Target, a DUF6795 domain-containing protein from a hydrothermal vent metagenome (possibly one domain of it): MAQSYIKKISKISLWLISTLVLVSFSLEGASMSLFSTKTEVVLSSPLEGILTYEGQPLPNVKIERKLSWYDGEGEQTDFVVTDEKGYFNLPIIKKELKVSGYVRLVIVQEIFSQYKNENALIWVMAKKTKSKYSEIGGKPVNIHCDLAIEPWIYRNTTGTDGVTTRCKWDSIEKIDESK

Starting binder, a minibinder of 66 residues: DEAERSYRNVLLKRDIRKTARPINKKLDATLEDLESSGASEELVGAFAAFAMAYKMTVGNILALPN

This is the structural model for those sequences.
Amino acid sequence: MAQSYIKKISKISLWLISTLVLVSFSLEGASMSLFSTKTEVVLSSPLEGILTYEGQPLPNVKIERKLSWYDGEGEQTDFVVTDEKGYFNLPIIKKELKVSGYVRLVIVQEIFSQYKNENALIWVMAKKTKSKYSEIGGKPVNIHCDLAIEPWIYRNTTGTDGVTTRCKWDSIEKIDESK
Amino acid sequence: DEAERSYRNVLLKRDIRKTARPINKKLDATLEDLESSGASEELVGAFAAFAMAYKMTVGNILALPN
Repeated sequence: MAQSYIKKISKISLWLISTLVLVSFSLEGASMSLFSTKTEVVLSSPLEGILTYEGQPLPNVKIERKLSWYDGEGEQTDFVVTDEKGYFNLPIIKKELKVSGYVRLVIVQEIFSQYKNENALIWVMAKKTKSKYSEIGGKPVNIHCDLAIEPWIYRNTTGTDGVTTRCKWDSIEKIDESK
Repeated sequence: DEAERSYRNVLLKRDIRKTARPINKKLDATLEDLESSGASEELVGAFAAFAMAYKMTVGNILALPN
């Protein structure tokens, strides 16, 4: 690279300073209501499937979901228990949050099962979008989560976020954003 | 390796959020105190801009790839 790092750093500093100055002028002329605009946020899309160990259904296993999000400093926890066939259904969780156009939305999703007194990872990611089924770019079809496999990471081709999971799915069904 | 690193980074972001929480609360409380005590519009505005820039910076950090 022929340019000096000092020159590149100076350009970045100018962008940062300009941004702070523009924000300062906007805040002086505008009320804090720009930071209090409420919008509906899907904190966690529905997640349903079959829980197994080496392919064998795991009945009566607690699956705990912990959600935490930035701005507003919210946290929420819930759980479900697998049925006799290992089926589980974590319902959608939605909330009206104050989401500004200037502070990034980040929702940490932590879903773990308790099996033989161990917390086993099922699904961990940082969701950066507010819409339903945007975690992996659509609705996963026929989810199977096996506690005997090593966690792996899925990244959709249109996003930068990945999910670390023990789940696999047959396909991803695209959804209409109008829904 | 990659999956483990991504998982650790998500948990570190959770920890960063927990660190930022008391600071965010202090900034909000200070701004409220300034407004209620009759501080000048210039002082209130300058502090609000600082508080907003801080919150934006934390949000940008949390939004970095895992």

The target site is mostly β-strand and loop. It includes a stretch from S68 to E75, another from Y102 to F112, and residues around M125, I153 and T164, mixing hydrophobic and charged side chains. The binder has two helices and a short tail, and at first it has no reliable placement on the target. All structures here are computed, so every effect on binding is a prediction.

## Step 1: positions 21 and 56

The edits are R to E at position 21, in the first helix, and M to L at position 56, in the second. Neither old residue has contacts that can be trusted. The modelled interaction is essentially unchanged, and the starting design stays. L56 rests against the target's Y102 and V103, while E21 lies against the target's E73 and near E75. Charge repulsion may offset the hydrophobic packing.

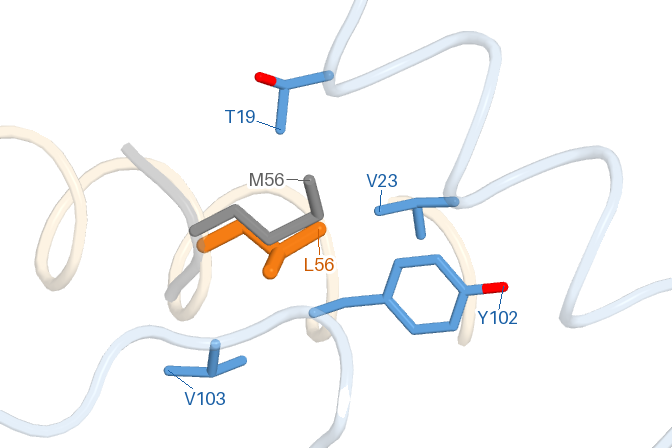
M to L at position 56 near target Y102 and V103, with the old side chain gray, the new one orange and target residues blue. In every panel, a dashed line is a polar contact in that particular model; the discussion ignores those that don't recur across predictions.

## Step 2: position 3

The edit is A to M at position 3, where the alanine has no established partner. It is computed to be unfavorable and is dropped. The binder still lacks a reliable placement, so no contact explains the result.

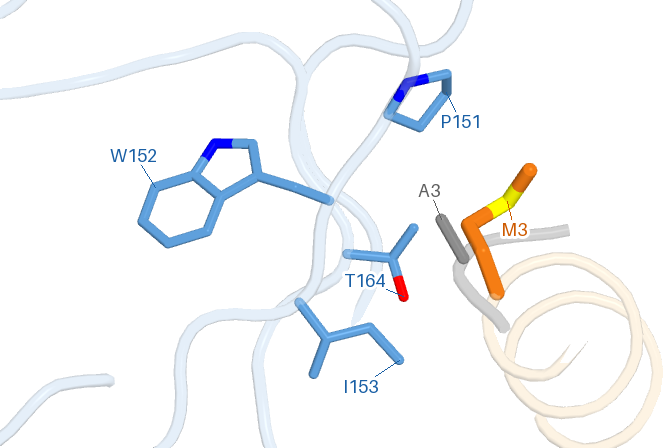
A to M at position 3, with target P151, W152, I153 and T164.

## Step 3: position 3

The same alanine is edited again, A to D at position 3. The modelled interaction gets weaker, and alanine stays. The placement remains uncertain, but since greasy and acidic replacements both fare worse, size may matter here.

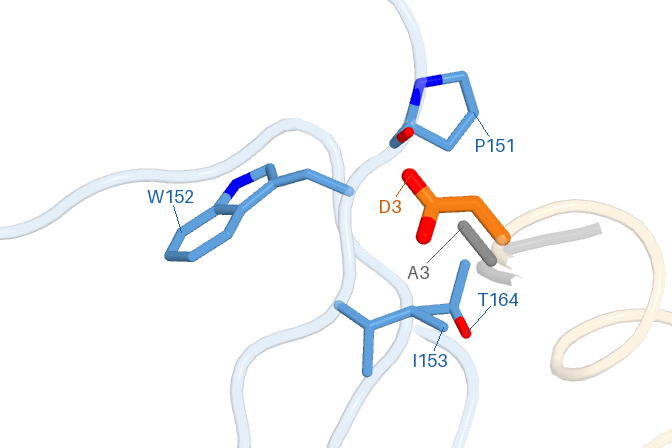
A to D at position 3, with target P151, W152, I153 and T164.

## Step 4: position 54

Y to F at position 54 removes a hydroxyl from a second-helix residue with no known target contacts. The modelled interaction gets stronger, and this becomes the best design so far. The binder now has a definite placement, yet F54 makes no lasting contact with the target. The benefit may be indirect, perhaps through the packing of the binder's own helices.

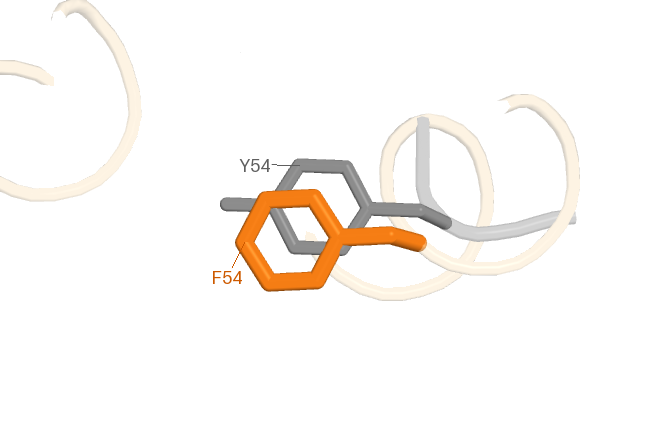
Y to F at position 54, with no target residue close enough to draw.

## Step 5: positions 42 and 65

This step pairs E to Q at position 42 with P to D at position 65. E42 has no regular target partner, and P65, in the tail, grazes the target's K128, T160 and D161. The computed effect is neutral, and neither edit is kept. Q42 also stays off the interface. D65 forms a salt bridge with K128 but sits near D161, so attraction and repulsion may cancel.

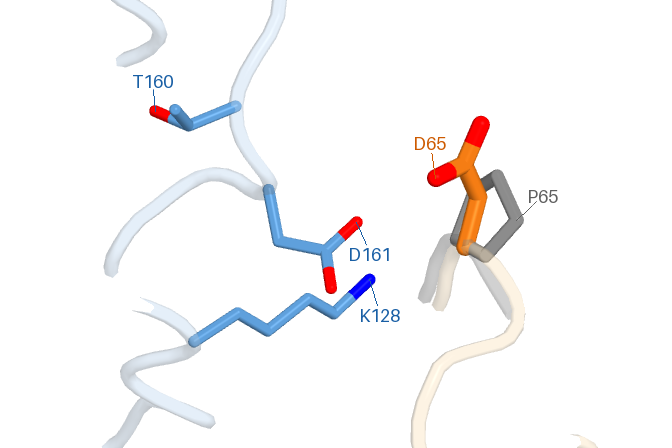
P to D at position 65, with target K128, T160 and D161.

## Step 6: position 59

The edit is G to K at position 59, where glycine lightly brushes the target's Y70, R104 and V106. The modelled interaction weakens, so glycine stays. The variant has no dependable placement. A long, positive side chain probably finds little room here, and R104 may repel it.

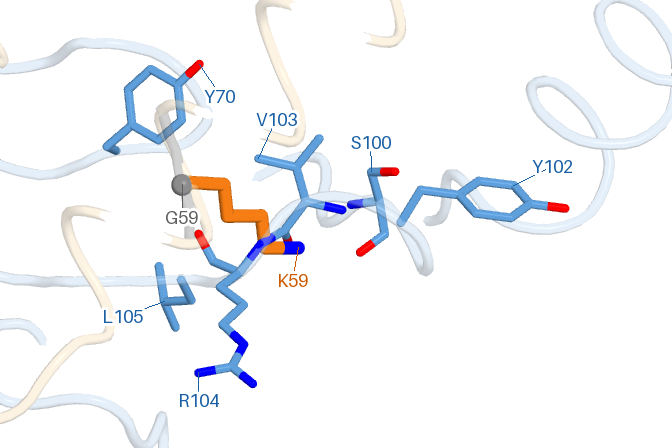
G to K at position 59, laid onto the earlier design's pose, with target Y70, V103 and R104.

## Step 7: position 55

K to T at position 55 alters a residue whose backbone hydrogen-bonds to the target's Y70. The edit is computed to be strongly unfavorable and is discarded. The binder again loses its defined placement. Threonine offers the same backbone groups, but its branched side chain suits helices poorly and may disturb their geometry.

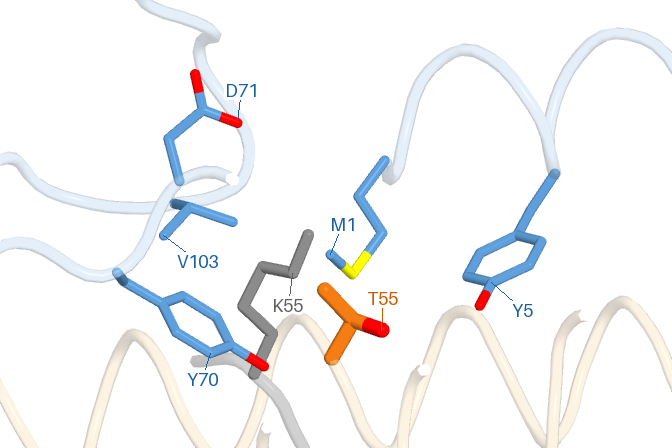
K to T at position 55, with target Y70, D71 and V103.

## Step 8: position 6

The edit is S to H at position 6, where serine rests against the target's I153. The modelled interaction becomes much stronger, making this the best design so far. H6 packs against the target's M125, I153, G162 and V163, and hydrogen-bonds to T164 and the backbone of D161 and G162. Its ring probably fills space that serine leaves empty while satisfying the polar groups around it.

The binder also shifts, gaining backbone hydrogen bonds from its A3 to target T164 and from its L64 to target K128. Binder K13 moves away from the like charge of K128, while binder R17 and M52 lose their packing on target W69 and M32, respectively.

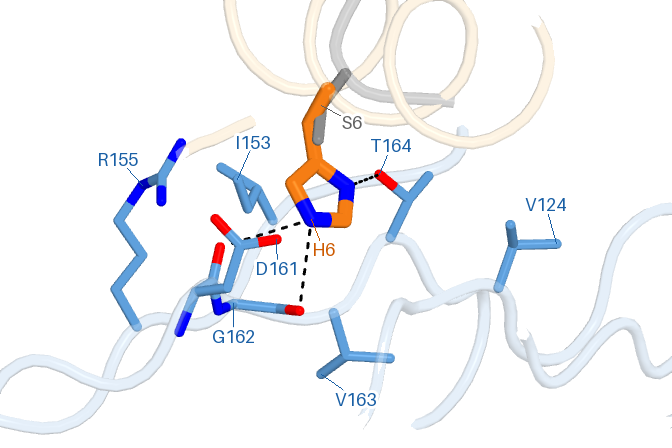
S to H at position 6, with target I153, D161, G162, V163 and T164.

## Step 9: positions 60 and 63

N to Q at position 60 comes with A to L at position 63. N60 skims the target's R104, while A63 lies against R104 and hydrogen-bonds through its backbone to K128. The pair is computed to be unfavorable and is set aside. Q60 has no stable contact. L63 keeps the backbone bond and adds packing on V106 and K128, and binder R14 and R17 gain packing too, but binder L64 loses its bond to K128. Leucine may displace the tail, although neither edit is tested alone.

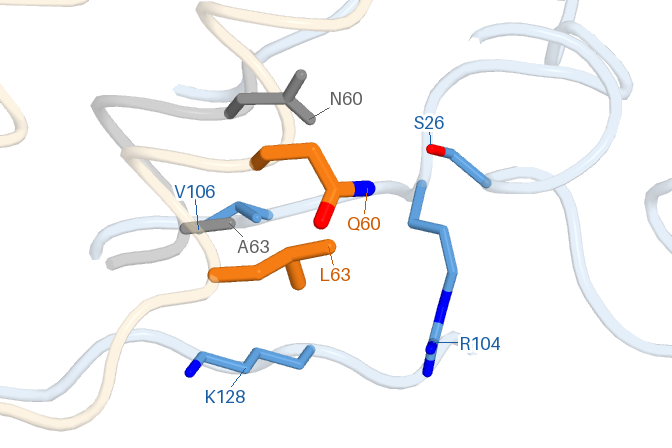
A to L at position 63 and N to Q at position 60, with target R104, V106 and K128.

## Step 10: position 3

The edit is A to N at position 3. Alanine now packs against the target's W152 and I153, with a backbone hydrogen bond to T164. The modelled interaction gets far weaker, and alanine is retained. N3 keeps the packing and bonds to the backbone of P151, but the T164 bond disappears. The binder shifts, taking its K55 off target Y70 and bringing its K13 near K128. As with methionine and aspartate, a larger side chain may keep this helix from seating closely.

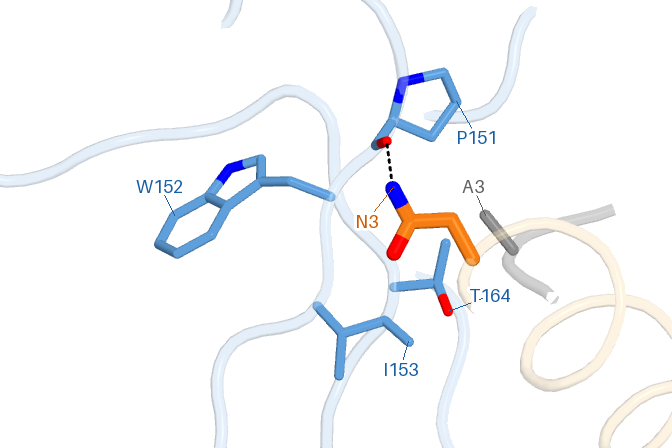
A to N at position 3, with target P151, W152, I153 and T164.

## Step 11: position 9

N to S at position 9 changes a residue with no persistent target contact. The modelled interaction holds about level, and the edit is not adopted. S9 is equally uninvolved, which probably explains the result, although binder H6 loses its packing on G162 and binder K13 approaches K128.

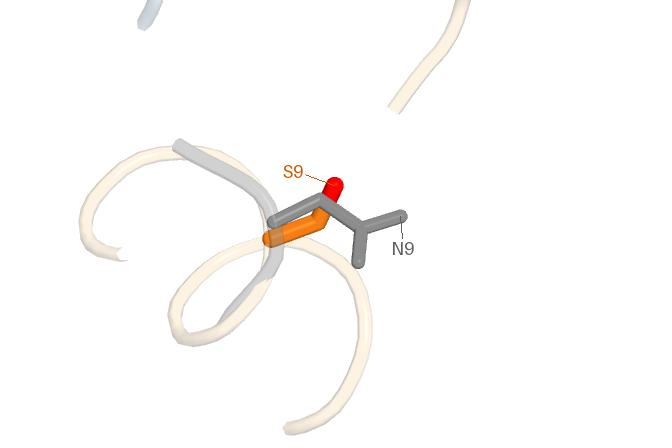
N to S at position 9, with no target residue close enough to draw.

## Step 12: position 18

The edit is K to R at position 18, where lysine only just reaches the target's E75. No clear difference is computed, so lysine stays. R18 does form a salt bridge with E75, but a pair at the edge of an interface may gain little over contact with water.

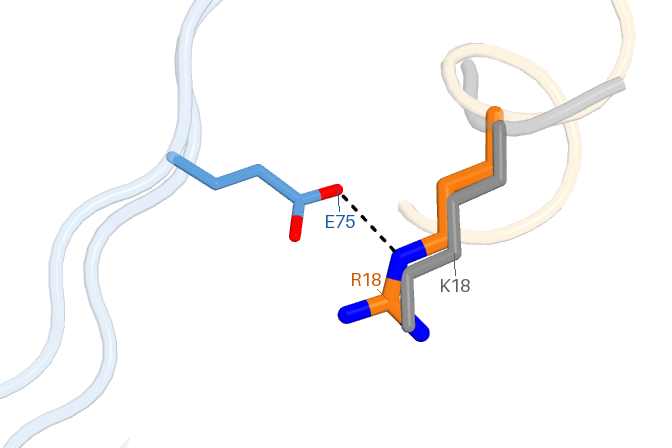
K to R at position 18, with target E75.

## Step 13: positions 17 and 66

R to I at position 17 is combined with N to D at position 66. R17 hydrogen-bonds to the target's S68, packs on Y70 and forms a salt bridge with E75, while N66 hydrogen-bonds to D161. Together the edits are computed to be favorable, and both enter the best design so far.

I17 lies against the target's W69 and Y70, aromatic partners that suit a hydrophobic side chain. D66 forms a salt bridge with K128, despite the nearby D161. As the binder shifts, its R14 packs on target V108 and its R21 bonds to the backbone of G74, while its H6 loses the D161 bond and its K13 nears K128. The gain cannot be assigned to either edit alone.

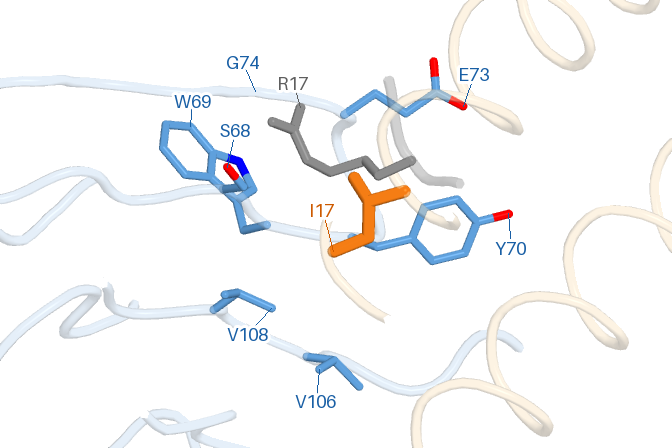
R to I at position 17, with target S68, W69 and Y70.

## Step 14: position 60

The edit is N to D at position 60, where asparagine makes only glancing contact with the target's R104. The modelled interaction strengthens, giving a new best design so far. D60 forms a salt bridge with R104. Aspartate is nearly the same shape as asparagine, so the added charge is the likely cause; the neutral glutamine of step 9 makes no such link.

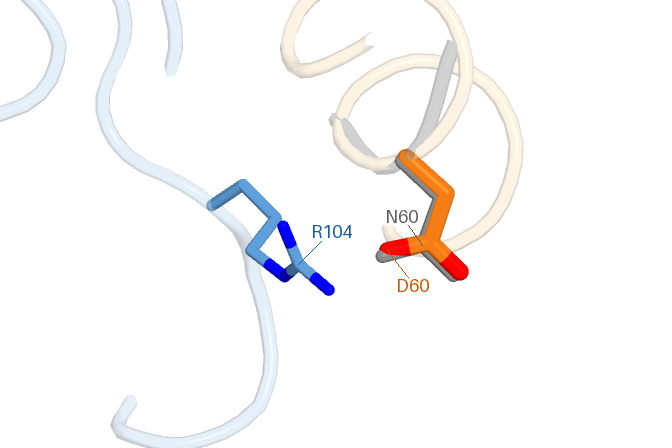
N to D at position 60 beside target R104, with the old binder laid onto the new pose.

## Step 15: positions 2 and 59

E to I at position 2 accompanies G to P at position 59. E2 packs on the target's I153 and forms a salt bridge with R155, while G59 brushes Y70 and R104. The modelled interaction is weaker, and both edits are dropped. I2 loses the bridge and hardly reaches I153. P59 packs on Y70 and V103, and binder I17 and R21 gain contacts as the pose shifts, but binder K55 leaves V103 and D66 loses its bridge to K128. The lost charge pairs, or proline's strain on the helix, could be responsible.

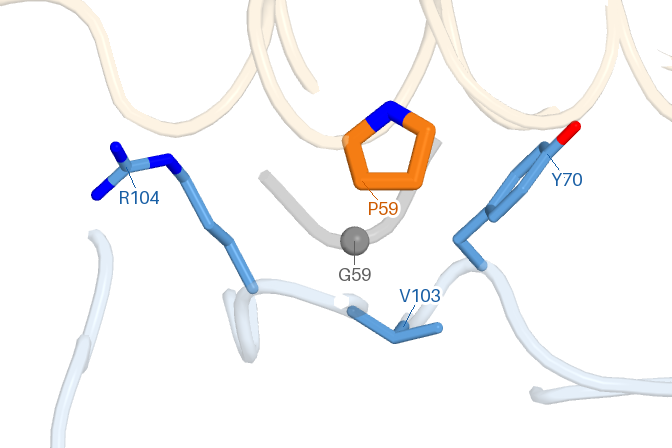
G to P at position 59, with target Y70, V103 and R104.

## What the predictions favor

The best design overall comes from step 14: DEAERHYRNVLLKRDIIKTARPINKKLDATLEDLESSGASEELVGAFAAFAMAFKMTVGDILALPD

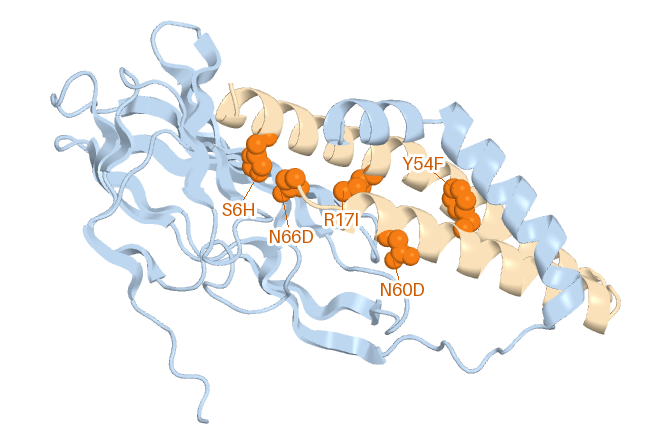
The final complex, with the target pale blue, the binder pale orange and side chains that differ from the start as orange spheres.

This design carries H6, I17, F54, D60 and D66. Its interface is confidently modelled, and its predicted interaction is far stronger than that of the start.

On the first helix, the predictions favor a small alanine at position 3 and a histidine at position 6 that both packs and hydrogen-bonds near the target's I153, G162 and T164. Binder Y7 and V10 cover the hydrophobic patch around target V124, and binder R14 pairs with target E110, though none of these three is varied. Target Y70 is another focus, contacted by binder I17, N24, K55, V58 and L62.

Acidic residues suit the target's basic ones: binder D60 meets R104, E2 meets R155 and D66 meets K128, with only D60 tested alone. Away from direct contact, phenylalanine is preferred to tyrosine at position 54.

The predictions argue against larger side chains at position 3, threonine at 55 and lysine at 59, and less certainly against proline at 59 or leucine at 63. An added salt bridge is not always enough, since those from positions 18 and 65 come with no clear computed gain.